Substitutions in a minibinder against YukD

Target, YukD from Acetatifactor (possibly a single domain of the protein): MAANKAIITLNLVSMGISHDLEVPLDISANELCAALFQRYMPDRDSDVQQYYLKSERPIALLRGERTLREYGLRDGSVINITR

Starting design, a minibinder of 94 residues: NKLMLVAIGFAYRFLKSDDMSFKEAVNMLKKMLEFAGYDKKYLKNNLKEIEKLLKDKKFLKEAKEYLGSDVSIETVENVRDEVLELIKLIIKLQ

This is the structural model for those sequences.
Amino acid sequence: MAANKAIITLNLVSMGISHDLEVPLDISANELCAALFQRYMPDRDSDVQQYYLKSERPIALLRGERTLREYGLRDGSVINITR
Amino acid sequence: NKLMLVAIGFAYRFLKSDDMSFKEAVNMLKKMLEFAGYDKKYLKNNLKEIEKLLKDKKFLKEAKEYLGSDVSIETVENVRDEVLELIKLIIKLQ
């Protein structure tokens, strides 16, 4: 049985801030990037890729059309916003 | 095969830490591959063969052994896929 959502730890590395966050597993990495960067990095230059999402448990670079489930994210995964 | 295992180790280290930015990682991998004779032209001409190697089950087993027993198979697969995406990006660089 596969869960629809997971509780992850979101780290904003440059600010030293950490949040627990519930994410839907069946959205794409691109969709997650867009939502998180809009919410937490609103002053970014949207014409230039400035930030990336690196996961832990498992380790990955979250980008593209693969879903969070396909990357293997689950309860207790970590997502770091980094450069 | 040994070059692609080195690329696996590099990508793993990049993803595991915040020591290096994405742009720096792309540039360093590009230089590593160029030094070994895998310049942009070679990569472009052989991309399908490189992809086939990276996705082969035997290579995946070798990559897991290379990275260590404590590294999950999911991580190894993600790192392998990232190596392929970095190679594709290097081919497109100006």

The site centres on a target loop that carries the nonpolar residues Pro58, Ile59, Ala60 and Leu61. Beside it lie the target's Tyr52 and Lys54, in a strand, and its positively charged Arg63, Arg66 and Arg74. The binder meets this surface with the end of helix 1, the loop that follows, Phe22 of helix 2 and one face of helix 5. The structures and binding outcomes described here all come from computational prediction, and none is measured. Each round makes one substitution in the current lead, the best binder design so far, which at first is the starting design.

Round 1. Tryptophan in place of Phe22, in helix 2, is expected to reduce affinity sharply. The phenylalanine rests against the target's Tyr52, Leu61 and Arg63. With tryptophan, the binder cannot be placed reliably on the target, so there are no new contacts to compare. The larger double ring may fit poorly where the phenyl ring sits. The starting design remains the current lead.

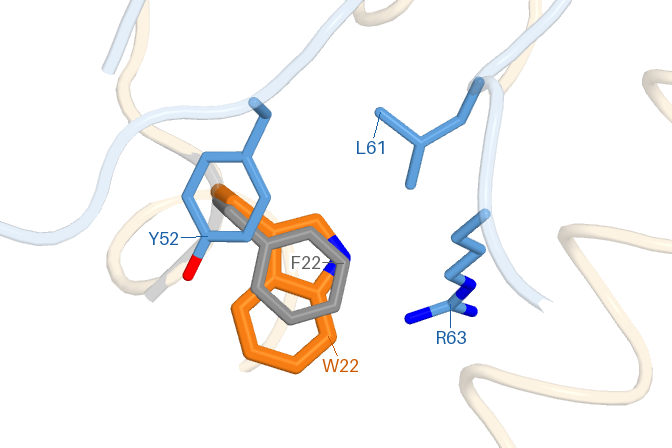
Tryptophan in place of Phe22, with the old side chain in gray, the new one in orange and the target's Tyr52, Leu61 and Arg63 in blue. Throughout, dashed lines are the polar contacts of just the one model drawn; the discussion ignores those that don't recur across predictions.

Round 2. With tryptophan in place of Phe14, in helix 1, the design is predicted to bind more tightly. Either residue lies against the target's Lys54 and hydrogen-bonds to it through the binder backbone, but tryptophan also reaches the target's Leu61. The binder's Leu15 gains contact with Lys54 as well, while its Asp18 loses a hydrogen bond to the target's Thr82. The broader ring probably helps by covering more of the nonpolar patch. Trp14 is carried forward.

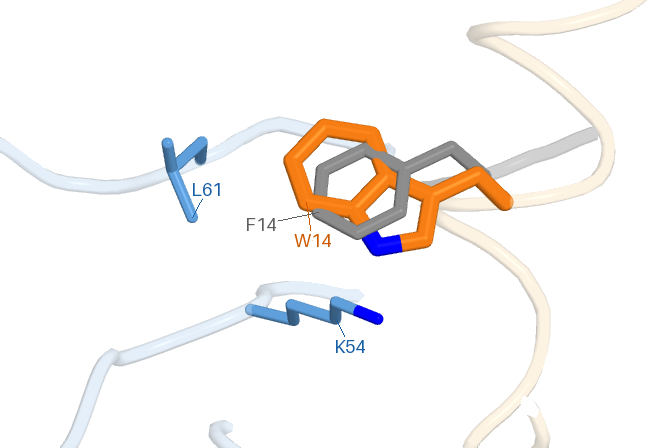
Tryptophan in place of Phe14, beside the target's Lys54 and Leu61.

Round 3. Phenylalanine goes in place of Leu15, in helix 1, and predicted affinity decreases greatly. The ring touches the same target residues as the leucine: Lys54, Ile59, Ala60 and Leu61. Around it, however, the binder's Trp14, Lys16 and Phe22 lose contact with the target's Leu61, Ile59 and Arg63, respectively. New interactions, including a salt bridge from binder Lys16 to target Glu56, do not compensate. A bulky ring at this central position seems to unsettle its neighbours, and Leu15 stays.

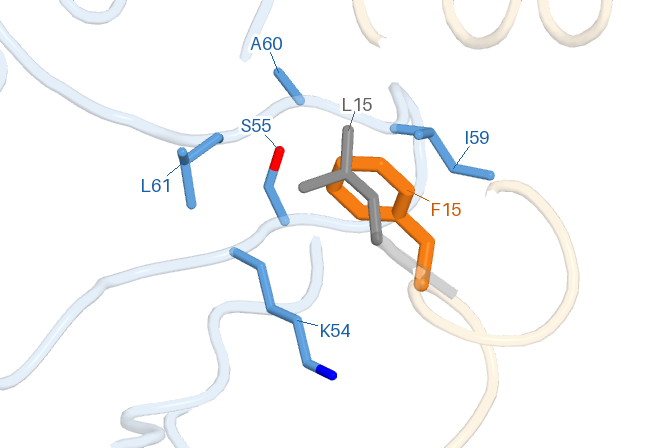
Phenylalanine in place of Leu15, among the target's Lys54, Ser55, Ile59, Ala60 and Leu61.

Round 4. The variant with glutamate in place of Leu89, in helix 5, underperforms the current lead by a wide margin in silico. The leucine has no consistent contact with the target, and the variant yields no dependable bound arrangement, so the contacts do not explain the result. One possibility is that the leucine helps hold the binder's helices together, a job poorly suited to a charged side chain. The substitution is dropped.

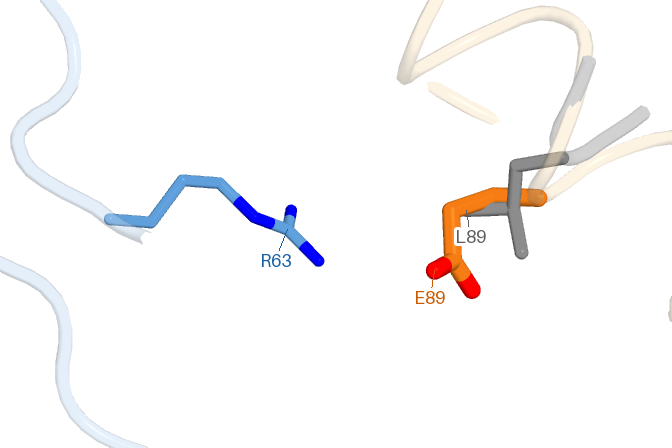
Glutamate in place of Leu89, shown with the target's Arg63.

Round 5. Glutamine in place of Glu74, in helix 5, is expected to enhance affinity. The glutamate touches the target's Pro58 and forms a salt bridge with its Arg74. Glutamine gives up that bridge, keeps Pro58, settles against the target's Tyr71 and Gly72, and hydrogen-bonds to the target backbone at Glu70 and Tyr71. An amide can donate hydrogen bonds to backbone carbonyls, which a charged carboxylate cannot, and this plausibly accounts for the gain. The current lead now carries Trp14 and Gln74.

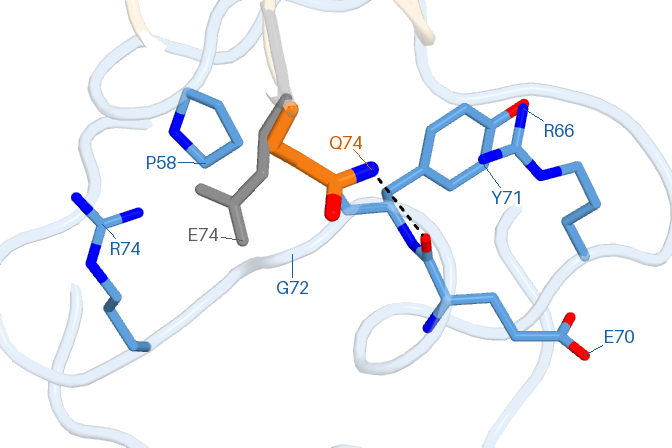
Glutamine in place of Glu74, with the target's Pro58, Arg66, Glu70, Tyr71, Gly72 and Arg74.

Round 6. With tyrosine in place of Val79, in helix 5, the binder is predicted to bind much more weakly. The valine only grazes the target's Ile59, and the position of the tyrosine variant on the target is too uncertain to read contacts from. A residue that contributes little directly may still occupy a tight space, with no room for a large ring bearing a hydroxyl. Val79 is kept.

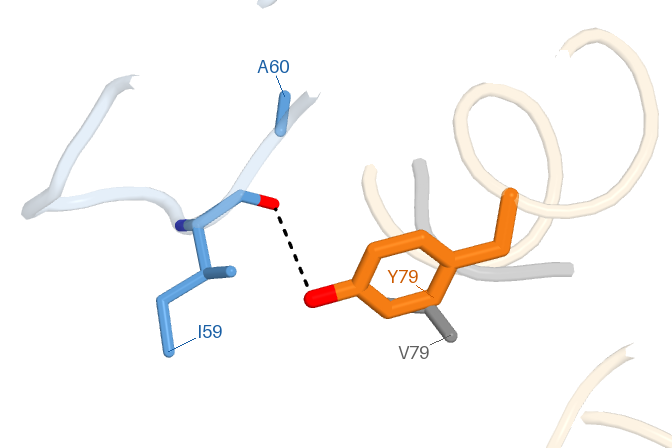
Tyrosine in place of Val79, near the target's Ile59 and Ala60.

Round 7. Tyrosine in place of Gln74 underperforms the current lead in silico. The ring preserves contact with the target's Pro58, Tyr71 and Gly72, but the hydrogen bonds to the target backbone at Glu70 and Tyr71 disappear. Elsewhere, the binder's Asp18 leaves the target's Val13 and regains its hydrogen bond to the target's Thr82. The comparison suggests that glutamine's hydrogen bonds add something that covering the same residues does not. Gln74 remains.

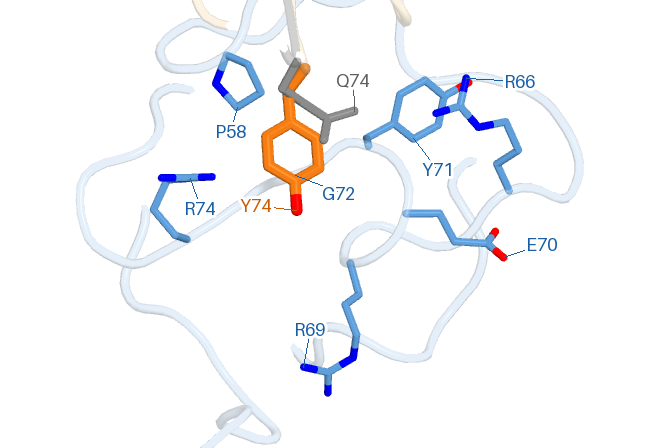
Tyrosine in place of Gln74, with target residues including Pro58, Glu70, Tyr71 and Gly72.

Round 8. Glutamine goes in place of Phe22, and predicted affinity decreases steeply. In the current lead, the phenylalanine contacts the target's Tyr52, Leu61 and Arg63, and its backbone hydrogen-bonds to that of the target's Arg83. Glutamine retains only Tyr52. The binder's Leu15, Asp18 and Ser21 also come away from the target's Lys54, Val13 and Arg83, respectively. A flexible polar side chain apparently cannot replace the flat, nonpolar ring, which may also steady the adjoining binder loop. The current lead is unchanged.

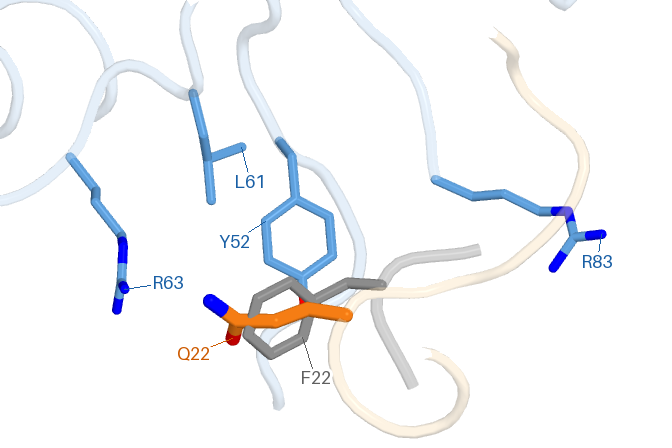
Glutamine in place of Phe22, alongside the target's Tyr52, Leu61, Arg63 and Arg83.

Round 9. Phenylalanine in place of Trp14, a return to the starting residue, is expected to reduce affinity. The interactions with the target's Lys54 survive, but the smaller ring no longer reaches its Leu61. The backbone hydrogen bond between binder Phe22 and target Arg83 is also lost. This agrees with round 2 and indicates that tryptophan's modelled advantage holds with either glutamate or glutamine at binder position 74. Trp14 is retained.

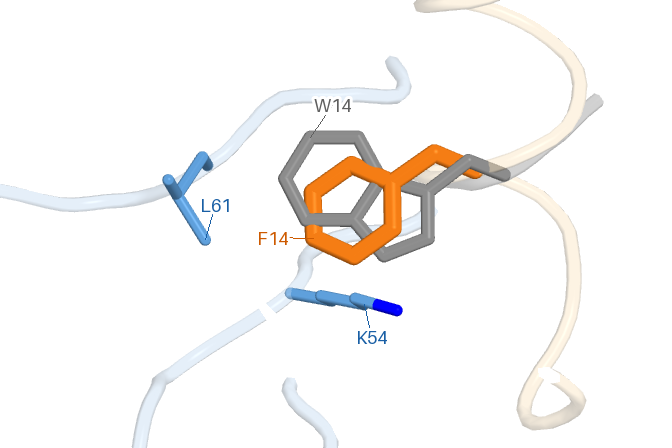
Phenylalanine in place of Trp14, next to the target's Lys54 and Leu61.

Round 10. The design with lysine in place of Val79 is predicted to bind far more weakly. Valine's glancing contact with the target's Ile59 gives way to a complex that cannot be modelled with confidence, so contacts offer no explanation. Lysine and tyrosine are both longer and more polar than valine, which suggests that this position needs a compact, nonpolar residue, perhaps for the binder's own packing. The valine stays.

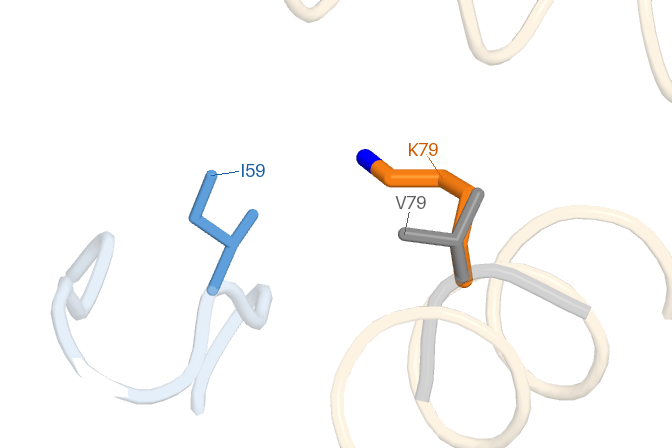
Lysine in place of Val79, with the variant overlaid on the earlier design's pose and the target's Ile59 drawn.

Round 11. Valine in place of Leu15 underperforms heavily in silico. The shorter side chain still meets the target's Ile59, Ala60 and Leu61 but falls short of its Lys54. The binder's Asp18 moves from the target's Val13 to its Lys54 and Thr82, and binder Ser21 and Phe22 lose their hold on target Arg83. Added contact between binder Asn78 and target Tyr71 does not offset this. Since a larger and a smaller nonpolar residue both fare poorly, leucine's particular shape appears to matter, and it is kept.

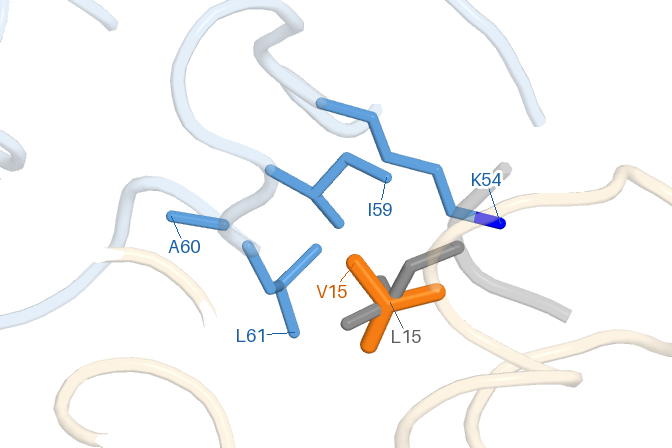
Valine in place of Leu15, among the target's Lys54, Ile59, Ala60 and Leu61.

Round 12. With tryptophan in place of Glu82, in helix 5, predicted affinity decreases greatly. The glutamate lies against the target's Leu61 and forms a salt bridge with its Arg63. Tryptophan touches both but cannot pair charges. Farther away, binder Ser21 and Phe22 lose their links to target Arg83, and binder Asp18 trades the target's Val13 for its Thr82. Either the missing charge or the added bulk could be responsible, and this round cannot separate them. The substitution is not kept.

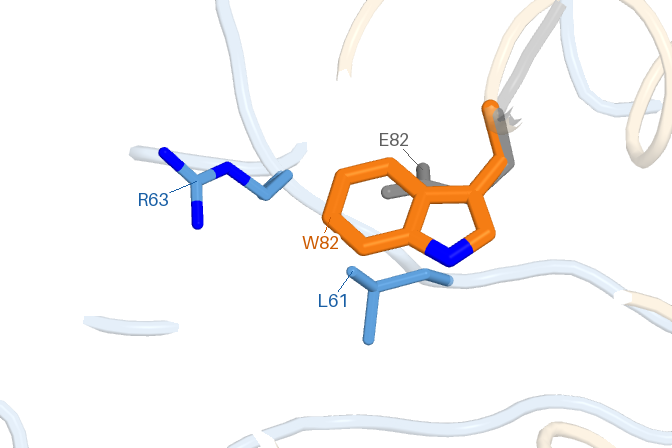
Tryptophan in place of Glu82, beside the target's Leu61 and Arg63.

Round 13. Tyrosine in place of Glu82 is expected to reduce affinity by a large margin. It keeps contact with the target's Leu61 but, unlike glutamate, does not engage its Arg63. The binder's Asp18, Ser21 and Phe22 change just as in round 12, losing their contacts with the target's Val13 and Arg83. Both aromatic residues therefore seem to disturb the same edge of the interface. Glu82 stays.

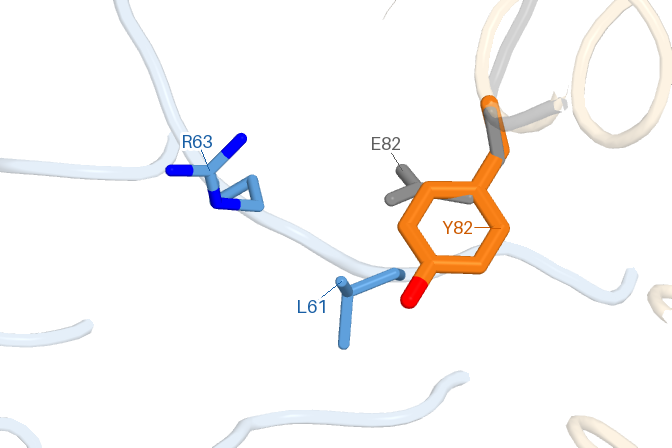
Tyrosine in place of Glu82, shown with the target's Leu61 and Arg63.

Round 14. Serine in place of Asp81, in helix 5, leaves predicted affinity about the same. The aspartate forms a salt bridge with the target's Arg66, whereas serine only brushes that residue. The bridge appears to add little, as is common when water competes for charged groups at a protein surface. With no gain from the change, the current lead keeps Asp81.

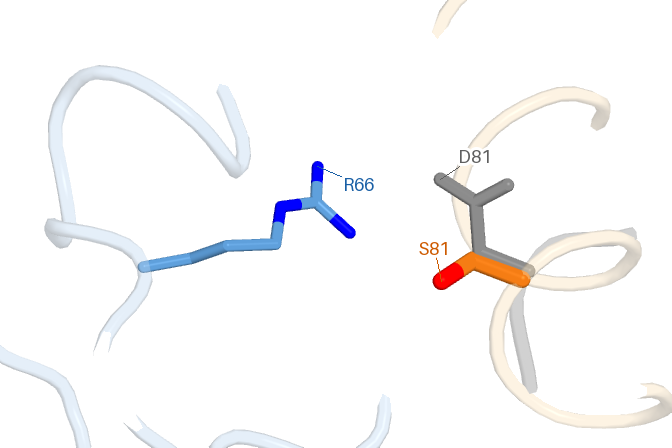
Serine in place of Asp81, near the target's Arg66.

Round 15. With alanine in place of Glu82, the design performs on a par with the current lead in silico. Alanine still touches the target's Leu61, though the salt bridge to its Arg63 is gone. The target's Lys54 changes binder partners, from Trp14 to the Leu15 backbone and Asp18. Meanwhile binder Trp14 gains target Tyr52, and binder Tyr12 leaves target Ile59. The charge thus looks dispensable, which points to bulk as the likelier problem in rounds 12 and 13. The alanine is not carried forward.

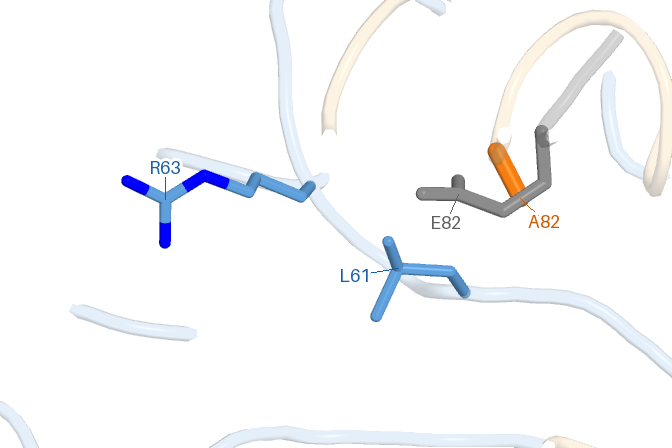
Alanine in place of Glu82, next to the target's Leu61 and Arg63.

Round 16. Tryptophan in place of Phe22, now alongside Trp14 and Gln74, gives a design predicted to bind much more weakly. This time the contacts can be read. Tryptophan keeps the target's Tyr52 but loses its Leu61 and Arg63, along with the backbone hydrogen bond to its Arg83. The binder's Asp18 and Ser21 also separate from the target's Val13 and Arg83. The pattern resembles that of glutamine in round 8, suggesting that this spot depends on the fit of the phenyl ring and that aromatic character alone is not enough. Phe22 is retained.

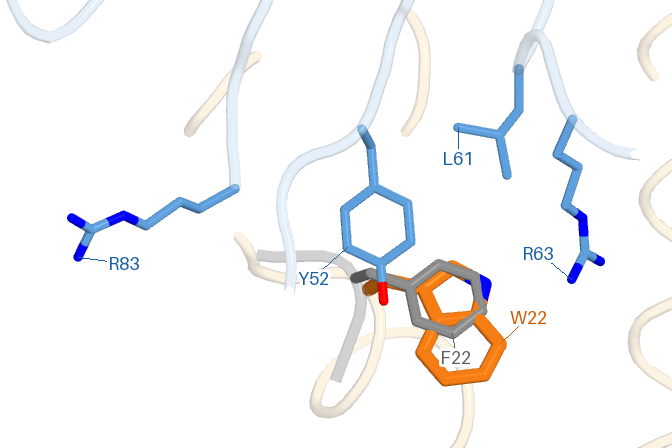
Tryptophan in place of Phe22, with the target's Tyr52, Leu61, Arg63 and Arg83.

The best design overall is the one from round 5, with tryptophan in place of Phe14 and glutamine in place of Glu74. It far outperforms the starting design in silico, and its interface is predicted with confidence.

Final design: NKLMLVAIGFAYRWLKSDDMSFKEAVNMLKKMLEFAGYDKKYLKNNLKEIEKLLKDKKFLKEAKEYLGSDVSIQTVENVRDEVLELIKLIIKLQ

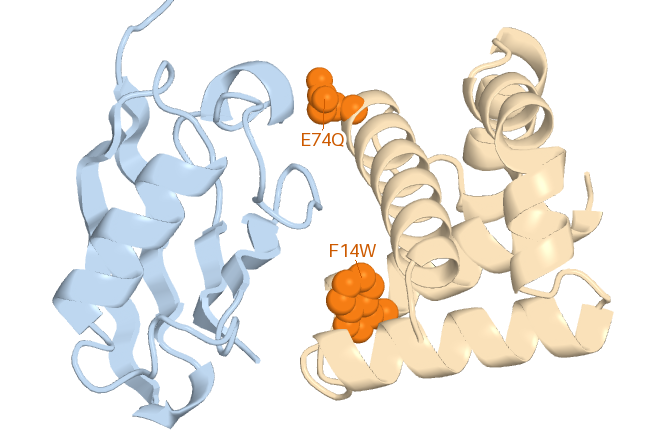
The whole final complex, with the target in pale blue, the binder in pale orange and the substituted binder side chains, Trp14 and Gln74, as orange spheres.

Against YukD, the predictions favor closely fitted nonpolar side chains over the target's Ile59, Ala60 and Leu61 and the neighbouring Tyr52 and Lys54. In this binder, that means a broad tryptophan ring at position 14, leucine at 15 and phenylalanine at 22, all of which reach the target's Leu61. At binder position 74 they favor a neutral amide that hydrogen-bonds to the target backbone at Glu70 and Tyr71, ahead of either glutamate or tyrosine. The binder's Ser17, Thr75 and Asn78 supply further modelled hydrogen bonds, although no substitution tests them. The salt bridges from binder Asp81 and Glu82 seem less important, since each can be given up singly for a small residue with little predicted change. The changes to avoid in the binder, on these predictions, are phenylalanine or valine at 15, a larger ring or a polar side chain at 22, bulky aromatics at 82, long or polar residues at 79, and a negative charge in place of Leu89.